# Shaping a nanobody against a FeoA-like protein

The starting design is a nanobody directed at the ferrous iron transporter FeoA-like domain-containing protein from Eubacteriales.

Target sequence: MEGVGCMPLTMAREGEENVIKKIGGREETRQFLENLGFVSGGTVTVISEINGNMIVNVKDSRVAIGKDMANHIMV

Starting nanobody: QVQLVESGGGLVQAGGSLRLSCAASGIELRYFNVAWYRQDPGKQRALVARISHTGSTDYDDSVKGRFTISRDNAKNTVHLQMNSLKPEDTAVYYCNAAVVAGPDEYWGQGTQVTVSS

In silico complex, binder last:
Amino acid sequence: MEGVGCMPLTMAREGEENVIKKIGGREETRQFLENLGFVSGGTVTVISEINGNMIVNVKDSRVAIGKDMANHIMV
Amino acid sequence: QVQLVESGGGLVQAGGSLRLSCAASGIELRYFNVAWYRQDPGKQRALVARISHTGSTDYDDSVKGRFTISRDNAKNTVHLQMNSLKPEDTAVYYCNAAVVAGPDEYWGQGTQVTVSS
């Protein structure tokens, strides 16, 4: 039931670069993710998933984030 | 499966040094925030030192200038160099790896450090 052309990062394919459309959630969550480099118009790639944690590439840096946080990153 | 294994603890005289190591399998520590905690009997674990995914470090005031946290990405390890040890440094030391965003974290089983007079 997700809309065409907008999905949470948790549904993105590994290895595929995506453009971030928006960051959801409360203001505190959005600000936190933006400070890590997750910004609208920026890119993000899912590298792998381990025990429910996602390794993602953002701003040429790889970081581990939780699925709840990745669900706020709409691509 | 994710596993963190601490090593390098033991018995040392006051003024001596120890180097703790945290080796990871199942994750690459370079993508996580990693920290050393200590635990005294009957108390909550307390932060000793942390190294962020970007390499920034932070220390409890009681260990500044004596302890150094470092990361070796090639060996997938994090270390705590403990110099000028004091009896009050005696505790079980734990390695912790936390996701950069979210609540998920992993813990080792701890290594005993005992500093005698």

All structures and outcomes here are predictions, with no binding measurements behind them. Numbering is sequential along each chain, rather than by an antibody scheme.

The nanobody sits across a target strand running from Arg62 to Ile65. Its Tyr31 (CDR1) and Val100 (CDR3) make backbone hydrogen bonds with target Ala64, and its Ala101 does so with Gly66. Binder Phe32, His53 and Val99 add packing, while Tyr106 hydrogen-bonds to target Asn53. Each round makes swaps in the best design so far, called the reference.

## Round 1: Y31I+V100A

This pair is predicted to bind far worse. In the reference, Tyr31 covers target Ile55, Arg62 and Val63, while Val100 meets Leu36 and Val63. The variant has no reliable pose. Both replacements are smaller and may leave gaps, but their effects cannot be separated.

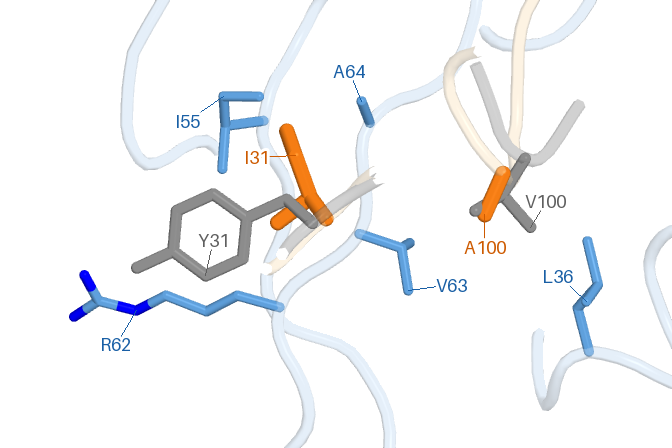
Y31I+V100A laid onto the reference pose near target Leu36, Ile55 and Arg62 to Ala64, with old side chains gray, new ones orange and target residues blue. In every panel, a dashed line is a polar contact in that particular model; some don't hold up in repeat predictions, and the text doesn't count them.

## Round 2: V99H

Predicted affinity is much lower. In CDR3, Val99 rests against target Asn53, Ala64 and Ile65. Histidine leaves the placement uncertain, perhaps because its ring is too bulky for this spot.

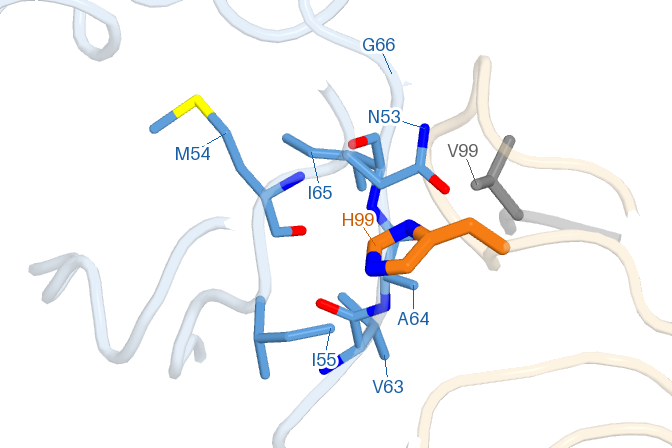
V99H laid onto the reference pose near target Asn53, Ala64 and Ile65.

## Round 3: G26R+V100T

These swaps are expected to hurt greatly, and no convincing complex forms. Gly26 in CDR1 only grazes target Ile50, whereas Val100 packs against Leu36 and Val63. Threonine brings a hydroxyl to that greasy patch, a plausible cost, though arginine may contribute.

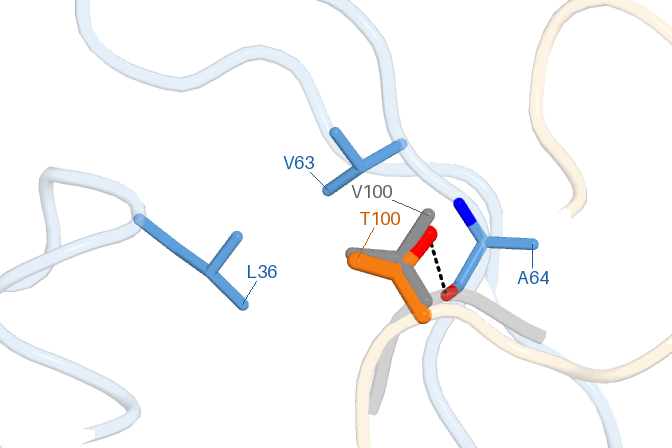
V100T beside target Leu36, Val63 and Ala64.

## Round 4: Y31W+V100I+D104E

The modelled interaction gets stronger, and this becomes the reference. Trp31 keeps tyrosine's contacts and adds target Ile50. Ile100 likewise adds Ile65, and the backbone bonds to Ala64 survive. In CDR3, Glu104 lies against target Asn53, which aspartate only brushed. Fuller packing probably helps, though no single swap can take the credit.

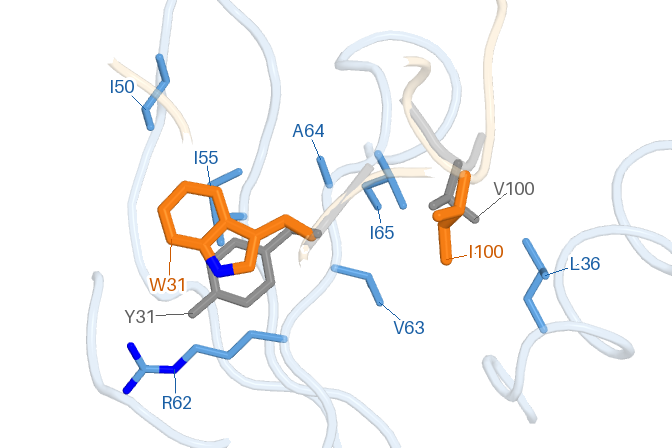
Y31W+V100I among target Leu36, Ile50, Ile55, Val63 and Ile65.

## Round 5: H53G

The design is predicted to bind much worse. His53 in CDR2 leans on target Val63. Glycine removes that side chain and the pose becomes unreliable, suggesting lost packing, a looser loop, or both.

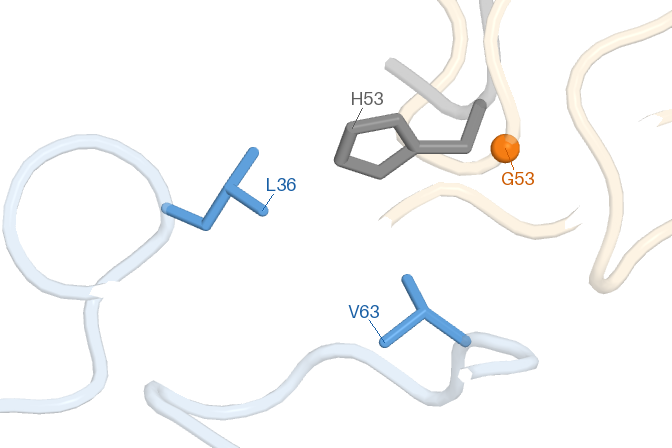
H53G near target Leu36 and Val63.

## Round 6: R30Y+A101E+E104S

Predicted affinity is far lower, with no dependable pose. In the reference, Arg30 skims target Arg62, Glu104 meets Asn53, and Ala101 tucks against the target's Phe32, Ile65 and Met69. A charge in that hydrophobic recess is the likeliest problem, although it is not tested alone.

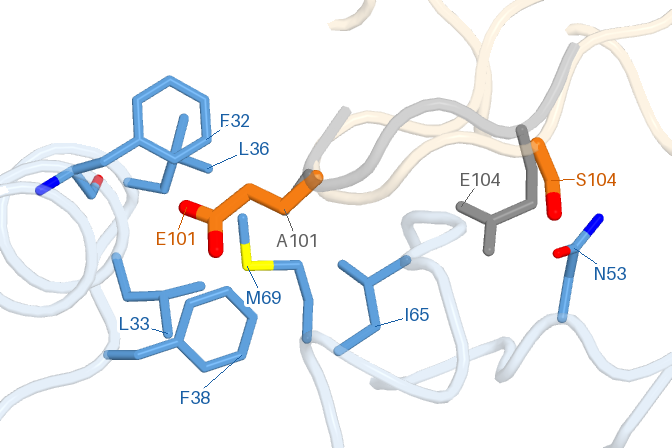
A101E+E104S laid onto the reference pose near target Phe32, Asn53, Ile65 and Met69.

## Round 7: I100T

On its own, this swap is expected to hurt badly. Ile100 spans target Leu36, Val63 and Ile65, but threonine yields no trustworthy pose. Echoing round 3, a smaller, polar side chain seems ill suited to these hydrocarbon neighbours.

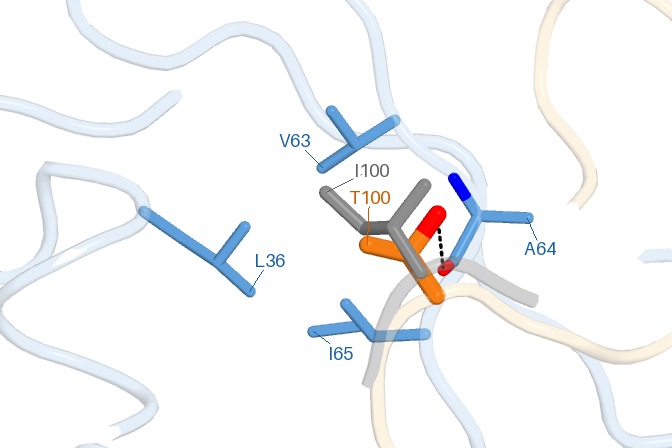
I100T beside target Leu36, Val63 and Ile65.

## Round 8: I100L

The modelled interaction gets much weaker, and the fit against target Leu36, Val63 and Ile65 gives way to an uncertain pose. Leucine matches isoleucine in size and greasiness, so shape probably matters. Isoleucine and valine branch next to the backbone, favoring the extended conformation that suits pairing with a strand.

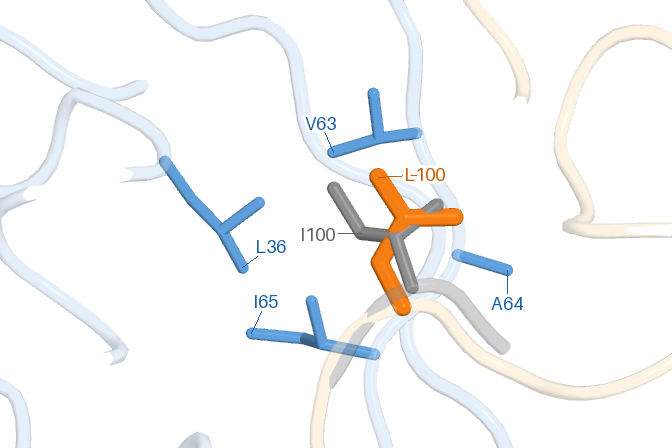
I100L against target Leu36, Val63, Ala64 and Ile65.

## Round 9: G102A+E104M

Together these are predicted to bind far worse, without a credible pose. In the reference, Gly102 lightly touches target Met69 and Glu104 rests on Asn53. The loop may need glycine's flexibility, or methionine may suit its polar neighbour poorly.

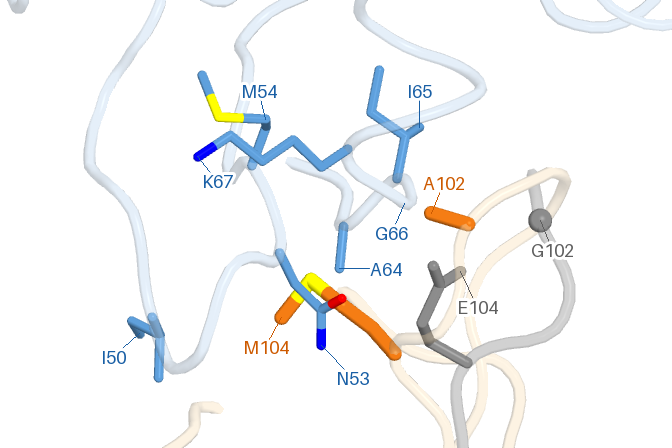
G102A+E104M laid onto the reference pose near target Asn53, Gly66 and Lys67.

## Round 10: G26D+Y106K

Here predicted affinity is much lower. Asp26, like glycine, only grazes target Ile50. Lys106 finds no lasting partner, so tyrosine's hydrogen bond to target Asn53 disappears. Binder Trp31 also loses Ile50, and Glu104 loses Asn53, suggesting that this whole edge loosens.

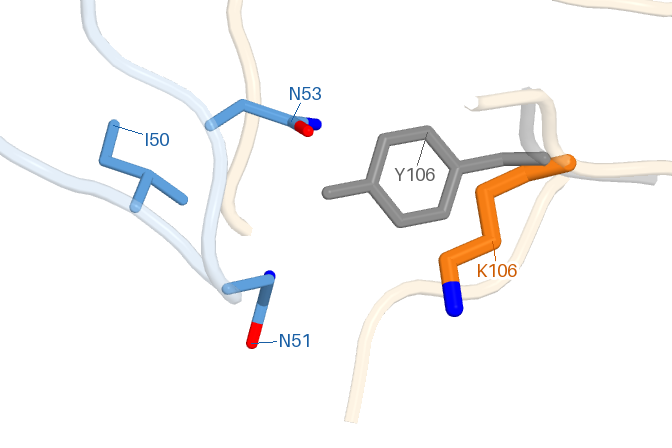
Y106K near target Ile50, Asn51 and Asn53.

## Round 11: A101L

Leucine is expected to hurt severely. Ala101 fits against target Phe32, Ile65 and Met69 while bonding to the Gly66 backbone, but the variant cannot be placed reliably. Since even a hydrophobic replacement fares poorly, the recess probably lacks room.

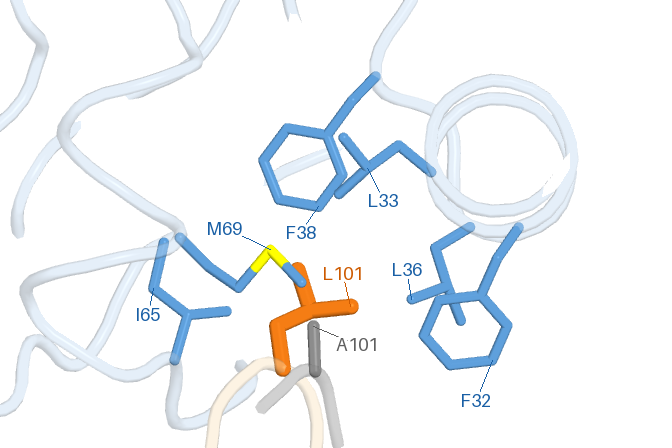
A101L among target Phe32, Leu33, Leu36, Ile65 and Met69.

## Round 12: I100V+P103S+E104P

The modelled interaction gets far weaker. Ser103 gains hydrogen bonds to target Asp68 where proline had no stable contact, and binder Phe32 picks up Asn53. However, Val100 loses Leu36 and Ile65, Pro104 trades Asn53 for Gly66, and Trp31 loses Ile50. The new polar contacts apparently cannot offset thinner packing and a relocated proline.

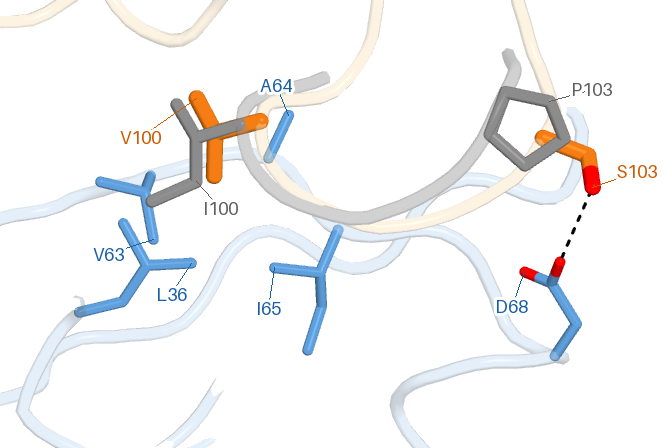
I100V+P103S near target Leu36, Val63, Ile65 and Asp68.

## Round 13: G26V+E104S

This variant is predicted to bind better and becomes the reference. Ser104 hydrogen-bonds to target Asn53 where glutamate simply packed. Val26 still only skims Ile50, and Ala101 loses contact with target Phe32. The new bond may explain the gain, though valine could contribute. Serine's success here also points toward the other swaps in round 6.

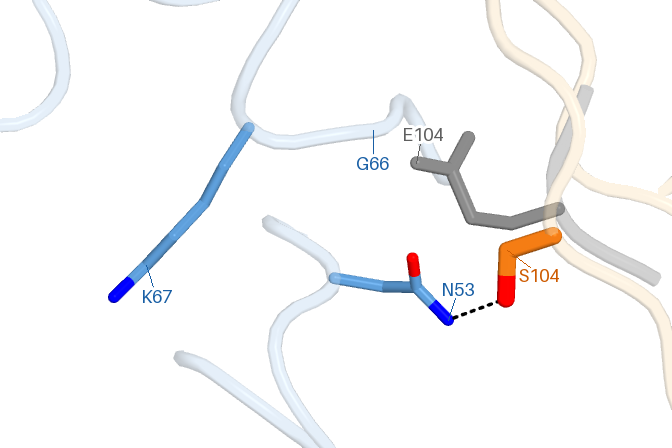
E104S beside target Asn53, Gly66 and Lys67.

## Round 14: R30N+F32I+V99L

These swaps are expected to hurt heavily, leaving the pose in doubt. In the reference, Arg30 brushes target Arg62, binder Phe32 covers Ala64, and Val99 meets Asn53, Ala64 and Ile65. Crowding at position 99 would agree with round 2, but losing the aromatic ring could also matter.

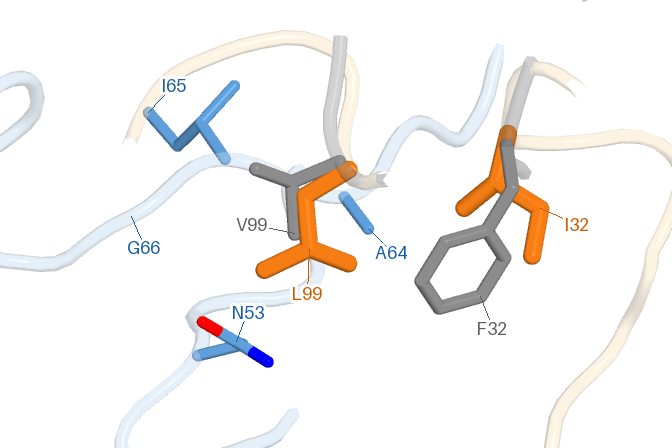
F32I+V99L laid onto the reference pose near target Asn53, Ala64 and Ile65.

## Round 15: W31Y+I100V

Predicted affinity is lower. Tyr31 gives up target Ile50 and Val100 gives up Ile65, although the backbone bonds remain and Ala101 regains target Phe32. This reversal supports the larger pair from round 4 without separating their contributions.

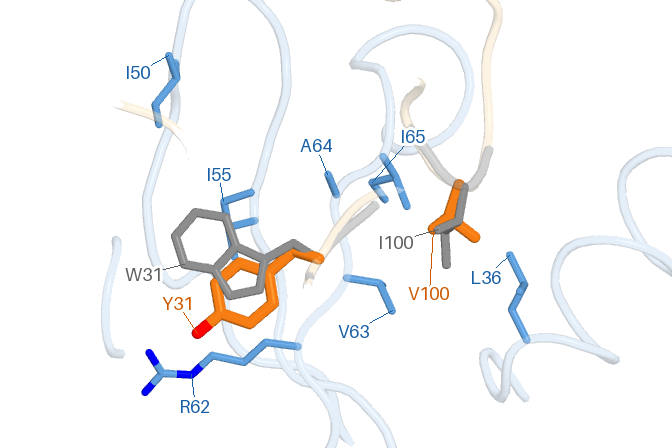
W31Y+I100V among target Leu36, Ile50, Ile55, Val63 and Ile65.

## Round 16: F32Y

The modelled interaction gets stronger, and the swap is kept. Binder Tyr32 covers target Ala64 as phenylalanine did, while Tyr106 shifts its hydrogen bond from target Asn53 to Asn51. The added hydroxyl has no evident target partner, so the contacts do not clearly explain the gain.

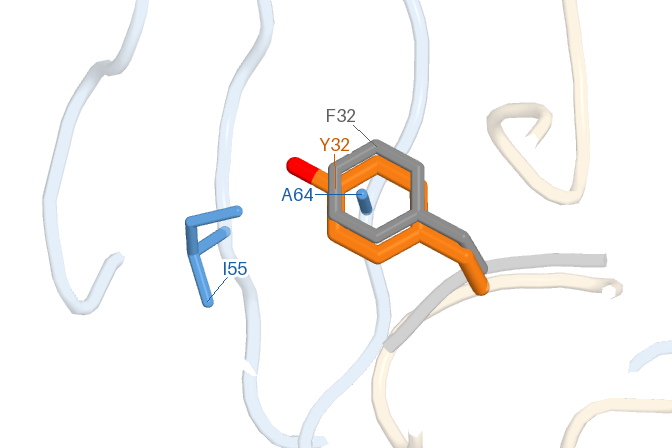
F32Y beside target Ile55 and Ala64.

## What this target wants

The best design, from round 16, carries G26V+Y31W+F32Y+V100I+D104S.

Final nanobody: QVQLVESGGGLVQAGGSLRLSCAASVIELRWYNVAWYRQDPGKQRALVARISHTGSTDYDDSVKGRFTISRDNAKNTVHLQMNSLKPEDTAVYYCNAAVIAGPSEYWGQGTQVTVSS

It is predicted to bind far better than the start, with a confidently modelled interface in which Ile27, rather than Trp31, packs against target Ile50.

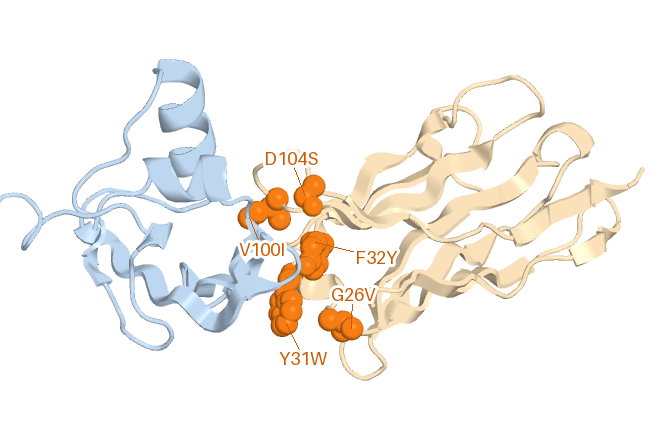
The final complex, with the target pale blue, the binder pale orange and side chains that differ from the start as orange spheres.

The predictions favor backbone pairing with target Ala64 and Gly66, surrounded by closely fitted side chains. In CDR1, they favor large aromatics: Trp31 over target Ile55, Arg62 and Val63, and Tyr32 over Ala64. In CDR2, His53 should stay against Val63.

CDR3 appears to need compact Val99, hydrophobic Ile100 branching next to the backbone, and small Ala101. At the polar edge, the hydroxyl-bearing Ser104 and Tyr106 suit target Asn53 and Asn51.

The predictions argue against extra bulk at binder positions 99 and 101, threonine or leucine at 100, and glycine at 53. Charge at 101, lysine at 106 and changes to Gly102 or Pro103 also look risky, though these appear only alongside other swaps.